The target is an Agenet domain-containing protein from Amborella trichopoda.

Target sequence: MSKGTRAFRKGSRVEVGSDEDGFKGAWFTATVTKMVGKFRVTVEYDNLMSDDEKGPLVETVEVLNVRPLPPSDTPRAFSLYEEVDAFHNDGWWVGVITKVIAEGPTYIVYFRNSGEEMLFELNELRVHQDFVDGHWVLASSQVSYANGALTLSLSLS

Starting nanobody, numbered sequentially along the chain: QVQLVESGGGLVQAGGSLRLSCVVSGSFNFFINAGWYRQAPGKQRELVAAIGMFGGTNYVDSVKGRFTISKDNAKKTVYLQMNSLKPEDTADYFCNLKYYSGRRREVWGQGTQVTVSS

The two are predicted to dock like this:
């Protein structure tokens, strides 16, 4: 359990994020291959390929954009308005369940960054978790639906 | 590296249909957004239709109900089906792709001319 520091070493299994517009809440799995000073690491991605497609993408990134792999969740059905990560385009993208089809295992997920919705199967989803000050927290944001209006509240503990 | 080749333009009478294709060549991780833009002589280039990475679409009001944007990921192709064409649809049509390949990138096609006669 990390205690407020991001201590990585060669071989660490991580997820890499970005603060680029349109990529907030997206995470890509990788392995640390090298430490570069105090604030950067070189990672090799599991699923992203280099521009020339001769091998996996390898890049040096800021440690602030790197987190450990999230703890494994217990398999379970997801609820309406639950925050999830959806696996798409070789990465995990945060979204909100806005429809449960046939009591699962099929869901419609809404993506706030683009205003899009897409259908996902249960095995393409995971519980959304945040890594805050060195600790994993379950998402406590809630989407409520009352009087025909969709209301979103975000609460981080 | 990534290049776009448009095809499917031409001359058509009002009320007719055309299907534009935009074939993406080269290697990339995934597309972020694809779109069709048009530019008539003496006018600024304008968005016609766009499709996002999760399949969401949007259209300029003047083509809603007549034009449909779609994609085929296996063929790396973006389509614009244009129905009920009008003379005011006459323009050069350009494909635009925003994609990820180590970073966010953007590329334009060379354009294909659509001419709608009365």
């Amino acid at each position: 359990m990390s205690k407020g520091t991001r201590a990585f070493r060669k071989g660490s299994r991580v997820e890499v994020g970005s603060d680029e517009d349109g990529f907030k809440g997206a995470w890509f799995t990788a392995t640390v291959t090298k430490m570069v000073g105090k604030f950067r690491v070189t990672v090799e991605y599991d699923n992203l390929m280099s521009d020339d497609e001769k091998g996996p993408l390898v890049e040096t990134v800021e440690v602030l954009n790197v987190r450990p792999l999230p703890p494994s969740d217990t398999p379970r059905a997801f609820s309406l308005y639950e925050e999830v990560d959806a696996f798409h385009n070789d990465g995990w993208w945060v979204g909100v369940i806005t429809k449960v089809i046939a009591e699962g295992p099929t869901y419609i997920v809404y993506f706030r960054n683009s205003g899009e919705e897409m259908l996902f199967e249960l095995n393409e989803l995971r519980v959304h978790q945040d890594f805050v000050d060195g600790h994993w927290v379950l998402a406590s944001s809630q989407v409520s639906y009352a009087n025909g209006a969709l209301t979103l509240s975000l609460s981080l503990s | 590296q990534v290049q776009l080749v448009e095809s499917g333009g031409g001359l058509v009478q009002a009320g007719g249909s055309l299907r534009l294709s935009c074939v993406v060549s080269g290697s990339f991780n995934f597309f972020i957004n694809a779109g069709w833009y048009r530019q008539a002589p003496g006018k600024q280039r304008e968005l016609v239709a766009a499709i996002g990475m999760f399949g969401g679409t949007n259209y300029v009001d003047s083509v809603k109900g007549r034009f449909t944007i779609s994609k085929d990921n296996a063929k790396k192709t973006v389509y614009l089906q244009m129905n009920s064409l009008k003379p005011e649809d006459t323009a050069d049509y350009f494909c635009n792709l925003k994609y990820y390949s180590g970073r966010r990138r953007e590329v334009w096609g060379q354009g294909t001319q659509v001419t709608v006669s009365s």

All structures and changes in binding described here are computed predictions, not measurements.

The first design swaps F54N and Y100I into the starting nanobody, our initial reference. In CDR2, Phe54 lies against the target's His88, Trp93, Phe111, Glu116 and Met118, while Tyr100 in CDR3 rests on the target's Phe23 and Leu48. The design ranks far lower, with no reliable pose. Polar asparagine is probably a poor substitute for a ring on that largely hydrophobic patch, though Y100I may contribute.

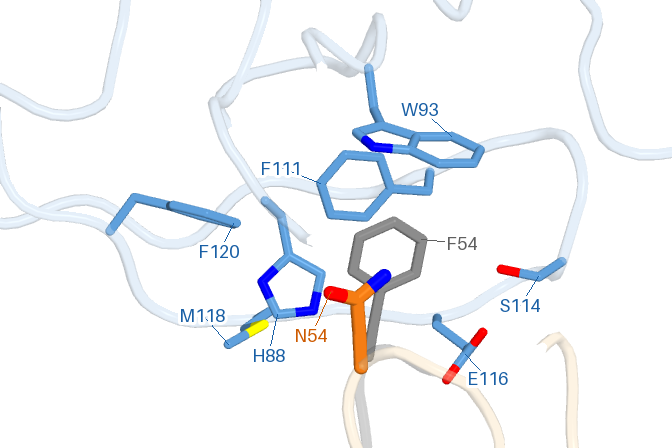
F54N overlaid on the earlier pose near target His88, Trp93, Phe111 and Met118, with the old side chain gray, the new one orange and target residues blue. In every panel, a dashed line is a polar contact in that particular model; the text goes by what most predictions agree on, which may be fewer bonds.

Next come S27L and G55W. Ser27 in CDR1 touches and hydrogen-bonds to the target's Glu53, and Gly55 in CDR2 makes a backbone hydrogen bond to the target's Glu116. The modelled interface deteriorates sharply, leaving the binder's placement uncertain. Tryptophan may be too bulky where the backbone approaches the target so closely.

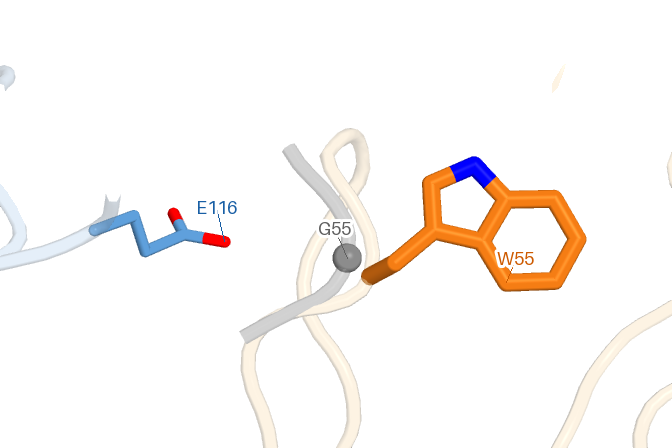
G55W laid onto the earlier pose beside target Glu116.

N29Y replaces a CDR1 asparagine that leans on the target's Leu48 and hydrogen-bonds to its Met49 backbone. Alongside it, G56I changes another CDR2 glycine whose backbone bonds to target Glu116. This pair is predicted to bind much more weakly, and no convincing complex forms. Either larger side chain could disrupt a close-fitting hydrogen bond.

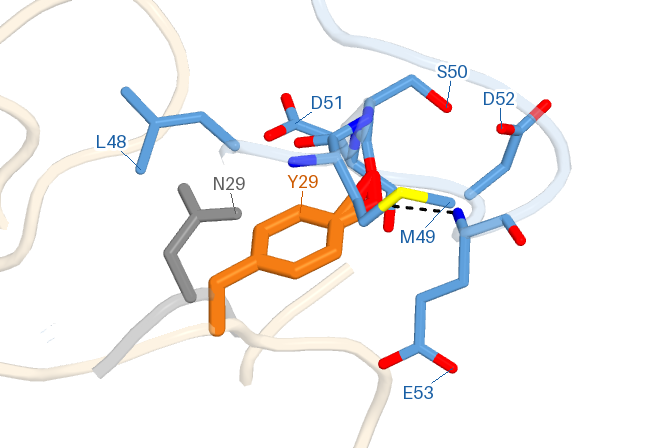
N29Y beside the target stretch from Leu48 to Glu53.

G52V and G102D alter two glycines at the fringe of the interface: Gly52 in CDR2 grazes the target's Glu116, and Gly102 in CDR3 brushes its Asp51, Leu57 and Glu59. The modelled interaction gets far weaker, with no dependable pose. Such light contacts explain little, but aspartate could be repelled by the nearby acids, or valine could distort CDR2.

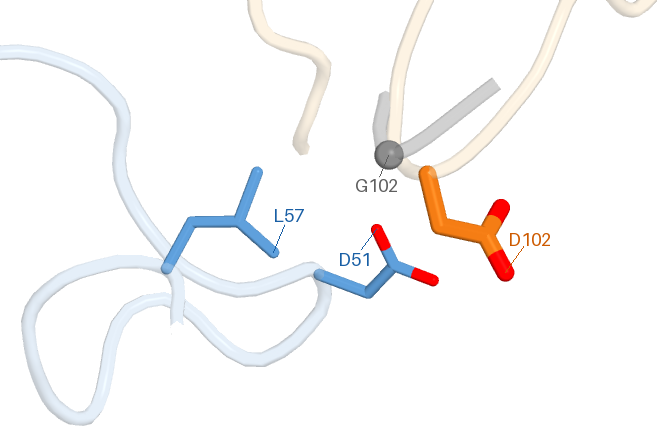
G102D superimposed on the earlier pose near target Asp51 and Leu57.

Another design combines F30I with R104T. Phe30 in CDR1 sits among the target's Phe23, Phe28, Asn89 and Trp93. Arg104 in CDR3 lies along target Glu20 and Phe23 and hydrogen-bonds to the Asp21 backbone. The modelled interface improves, and this becomes the reference. Ile30 trades Trp93 for Leu48, Thr104 hydrogen-bonds to Glu20 through both backbone and side chain, and the binder's Arg105 loses its salt bridge to target Asp51. Isoleucine may fit the hydrophobic cluster better, or threonine the acidic loop; the pairing leaves this open.

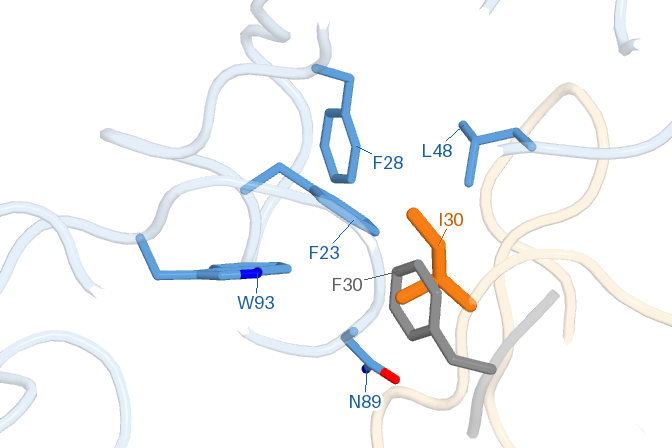
F30I among target Phe23, Phe28, Leu48, Asn89 and Trp93.

S27L returns, now with G55A, at the serine that bonds to target Glu53 and the glycine that bonds to target Glu116. The ranking is about level, so the reference stays. Leu27 still touches Glu53 without the hydrogen bond, and Ala55 keeps the backbone bond. Since leucine is tolerated here, tryptophan was the likelier problem in the earlier pairing.

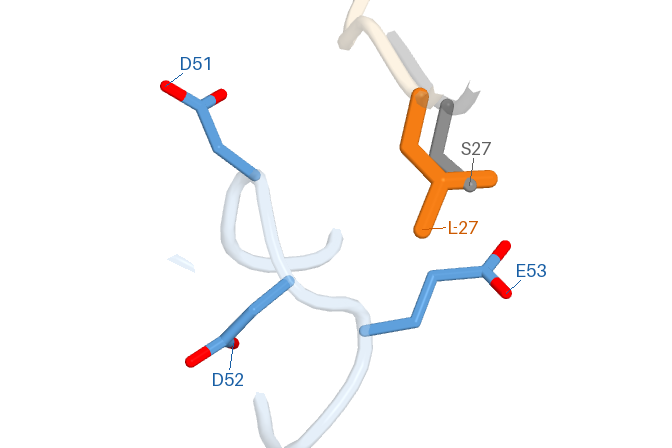
S27L next to target Asp51, Asp52 and Glu53.

Y100G and T104V both act on CDR3. In the reference, Tyr100 rests on the target's Phe23 and hydrogen-bonds to its Glu59, while Thr104 bonds to its Glu20. The design is predicted to bind more tightly, and both swaps carry forward. Gly100 only skims Phe23, but Val104 keeps the backbone bond and settles against Glu20 and Phe23. Elsewhere, the binder's Ile30 reaches target Trp93, Ile32 meets Gly22, and the Gly102 backbone bonds to Ser18. Removing the tyrosine may let the loops seat more closely, although neither swap is tested alone.

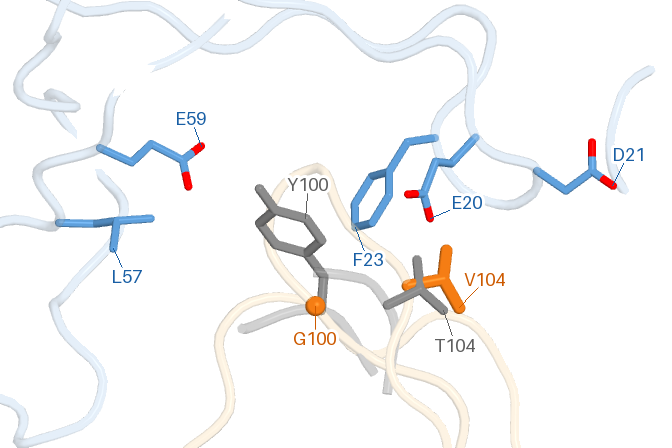
T104V and Y100G with target Glu20, Asp21, Phe23, Leu57 and Glu59.

With G55S and R103K, the changes fall on Gly55, backbone-bonded to target Glu116, and on Arg103 in CDR3, which lies against target Glu20. The modelled interaction holds roughly steady, and neither swap is kept. Ser55 preserves the backbone bond, while Lys103 just grazes Glu20 and Phe23. Position 55 seems to accept small side chains, and lysine retains the positive charge beside an acid.

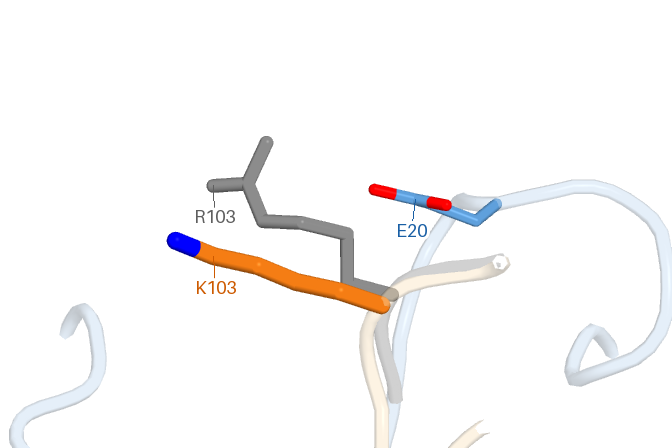
R103K beside target Glu20.

I30T and G100S each introduce a hydroxyl. Ile30 is nestled among the target's Phe23, Phe28, Leu48, Asn89 and Trp93, whereas Gly100 has only a glancing contact with Phe23. The design ranks far below the reference and yields no trustworthy pose. A polar group in the hydrophobic cluster is a plausible cause, though serine could also restrict the CDR3 backbone.

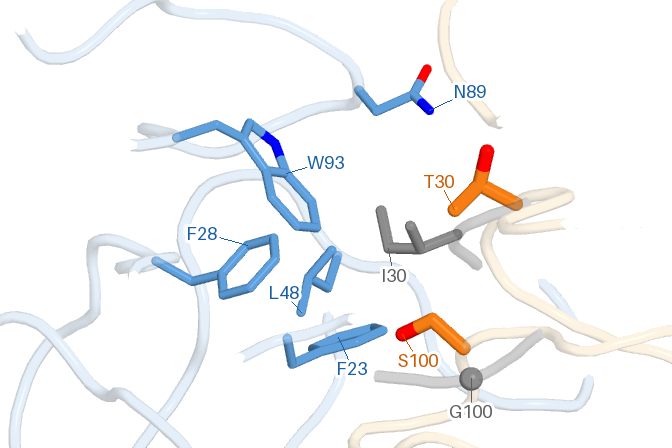
I30T and G100S near target Phe23, Phe28, Leu48, Asn89 and Trp93.

S27Q and G102N put amides in place of Ser27, hydrogen-bonded to target Glu53, and Gly102, backbone-bonded to target Ser18. Predicted binding is essentially unchanged, and the reference stands. Gln27 touches Glu53 without bonding to it, and Asn102 bonds to Glu59 instead of Ser18. The binder's Met53 gains a backbone bond to target Glu116, while Ile30 loses Trp93. These gains and losses may simply cancel.

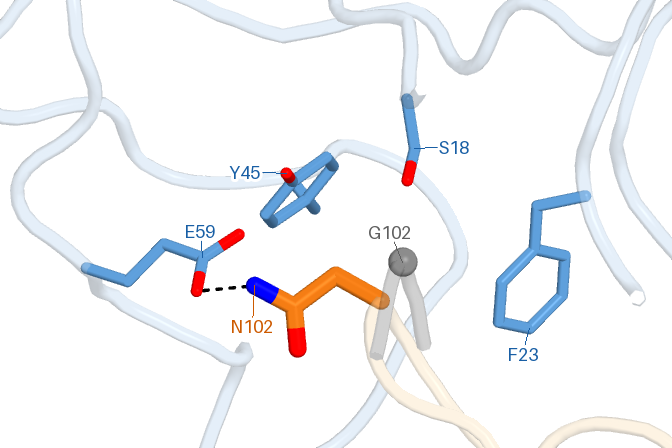
G102N with target Ser18, Phe23, Tyr45 and Glu59.

The next design pairs F31V with V104T. Phe31 in CDR1 makes a backbone hydrogen bond to the target's Asn89, and Val104 has its backbone bond to target Glu20 plus contact with Glu20 and Phe23. The modelled interaction gets stronger, making this the new reference. Val31 only brushes Asn89, and Thr104 keeps the Glu20 backbone bond while adding a hydrogen bond to the Asp21 backbone. That bond may help, or the smaller residue at 31 may ease CDR1 in a way the contacts do not show.

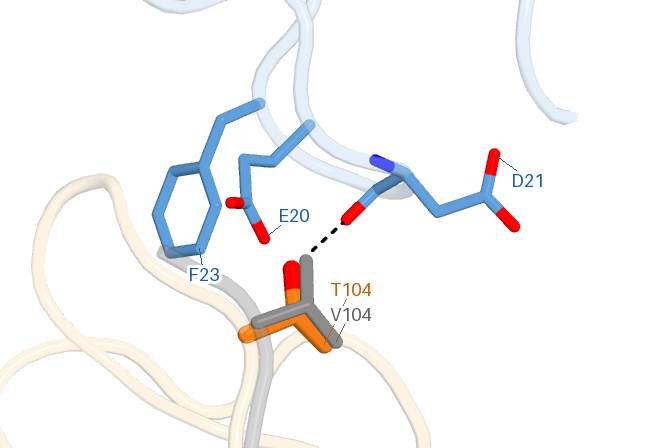
V104T against target Glu20, Asp21 and Phe23.

I30V trims the isoleucine lodged among target Phe23, Phe28, Leu48, Asn89 and Trp93, and G102Y adds a ring to the glycine bonded to target Ser18. The design ranks about the same and is not adopted. Val30 loses Leu48 and Asn89. Tyr102 keeps the Ser18 bond, spreads over the target's Val16, Val61 and Asn65, and hydrogen-bonds to Asn65 and the Glu62 backbone. The binder also gains contacts from Phe54 to Phe120, Ser101 to Glu59 and Thor104's side of CDR3 to Phe23. Looser packing at 30 may offset these additions, or they may be worth little.

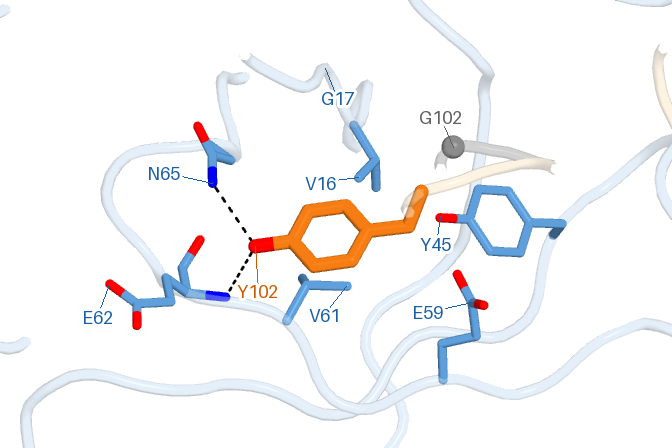
G102Y with target Val16, Glu59, Val61, Glu62 and Asn65.

T104I and R105I place isoleucines side by side in CDR3. Thr104 bonds to the target's Glu20 and Asp21, and Arg105 has its salt bridge to target Asp51 again in this reference. Here the modelled interface deteriorates badly. Ile104 lies on Glu20 and Phe23 without hydrogen bonds, and Ile105 finds no stable partner. An earlier design improved despite losing that bridge, so the lost bonds at 104, or the removal of positive charge near an acidic surface, may matter more.

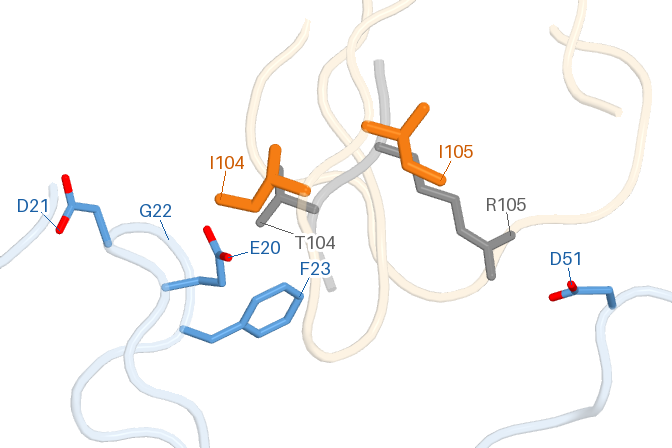
T104I and R105I with target Glu20, Asp21, Phe23 and Asp51.

G26K and G56Y enlarge Gly26, which grazes the target's Glu53 from CDR1, and Gly56, whose backbone bonds to target Glu116. The result is predicted to bind far more weakly. Yet Lys26 hydrogen-bonds to the target's Asp51 backbone, and Tyr56 keeps its bond while leaning on Glu116, so the contacts do not explain the drop. Both designs that replace Gly56 fare poorly, suggesting that the loop needs glycine's backbone freedom there.

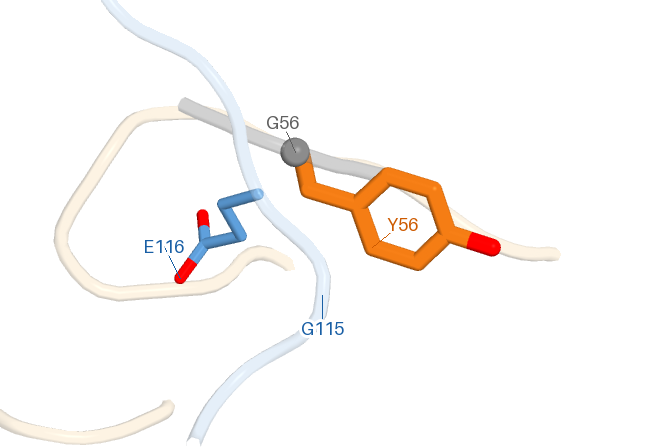
G56Y beside target Gly115 and Glu116.

In G55M with R105P, the old residues supply a backbone bond to target Glu116 and the salt bridge to target Asp51, respectively. The modelled interaction gets much weaker, and the binder cannot be placed with confidence. Methionine, like tryptophan, may exceed the room that suffices for alanine and serine at 55. Proline also removes a charge and could kink CDR3.

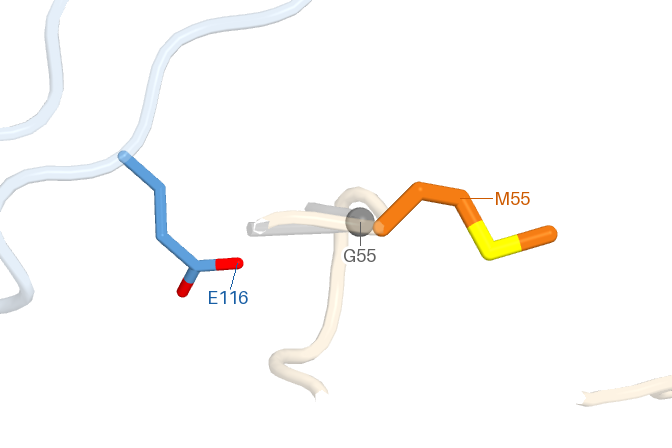
G55M laid onto the earlier pose next to target Glu116.

S101P is tried with T104V. Ser101 in CDR3 lightly touches the target's Phe23, Tyr45, Leu48, Leu57 and Glu59, while Thr104 bonds to its Glu20 and Asp21. The design ranks lower and is set aside. Pro101 presses on Phe23 and Leu48, and Val104 exchanges the Asp21 bond for contact with Glu20 and Phe23. The binder's Ile30 loses Leu48, and Gly102 loses its bond to Ser18. Valine at 104 was part of an earlier improvement, so a loop stiffened by proline is a reasonable suspect, though the missing Asp21 bond may count too.

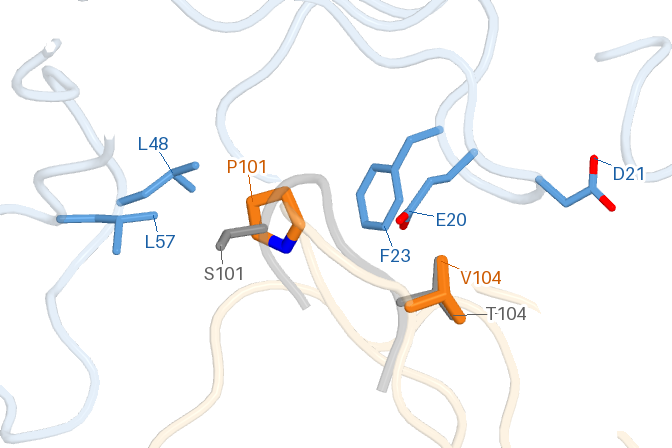
T104V and S101P with target Glu20, Asp21, Phe23, Leu48 and Leu57.

The best design overall is the reference carrying F30I, F31V, Y100G and R104T. It ranks far higher than the starting nanobody, and its interface is predicted with confidence.

Its sequence: QVQLVESGGGLVQAGGSLRLSCVVSGSFNIVINAGWYRQAPGKQRELVAAIGMFGGTNYVDSVKGRFTISKDNAKKTVYLQMNSLKPEDTADYFCNLKYGSGRTREVWGQGTQVTVSS

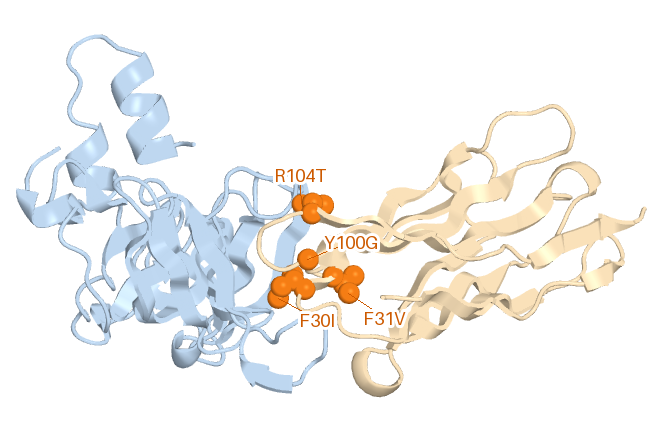
The whole final complex, with the target pale blue, the binder pale orange and the side chains that differ from the start as orange spheres.

For this target, the predictions favor two hydrophobic anchors, though every inference rests on paired swaps. Binder position 30 suits a nonpolar side chain, with isoleucine fitting among the target's Phe23, Phe28, Leu48, Asn89 and Trp93, and Ile32 covering Phe23 nearby. Position 54 suits an aromatic ring against target His88, Trp93, Phe111 and Met118. Around it, CDR2 holds target His88 and Glu116 through backbone hydrogen bonds, which appear to call for a small residue at 55 and glycine at 56. Asn29, bonded to the target's Met49 backbone, is worth retaining.

In CDR3, the favored combination is glycine at 100, threonine at 104 against the target's Glu20 and Asp21, and arginine at 105 facing its Asp51. Positions 27 and 102 accept several neutral side chains without a net predicted gain. The predictions argue against polar residues at either anchor, bulk at 55 or 56, an acid at 102, proline at 101 or 105, and stripping the polar groups from 104 and 105 together.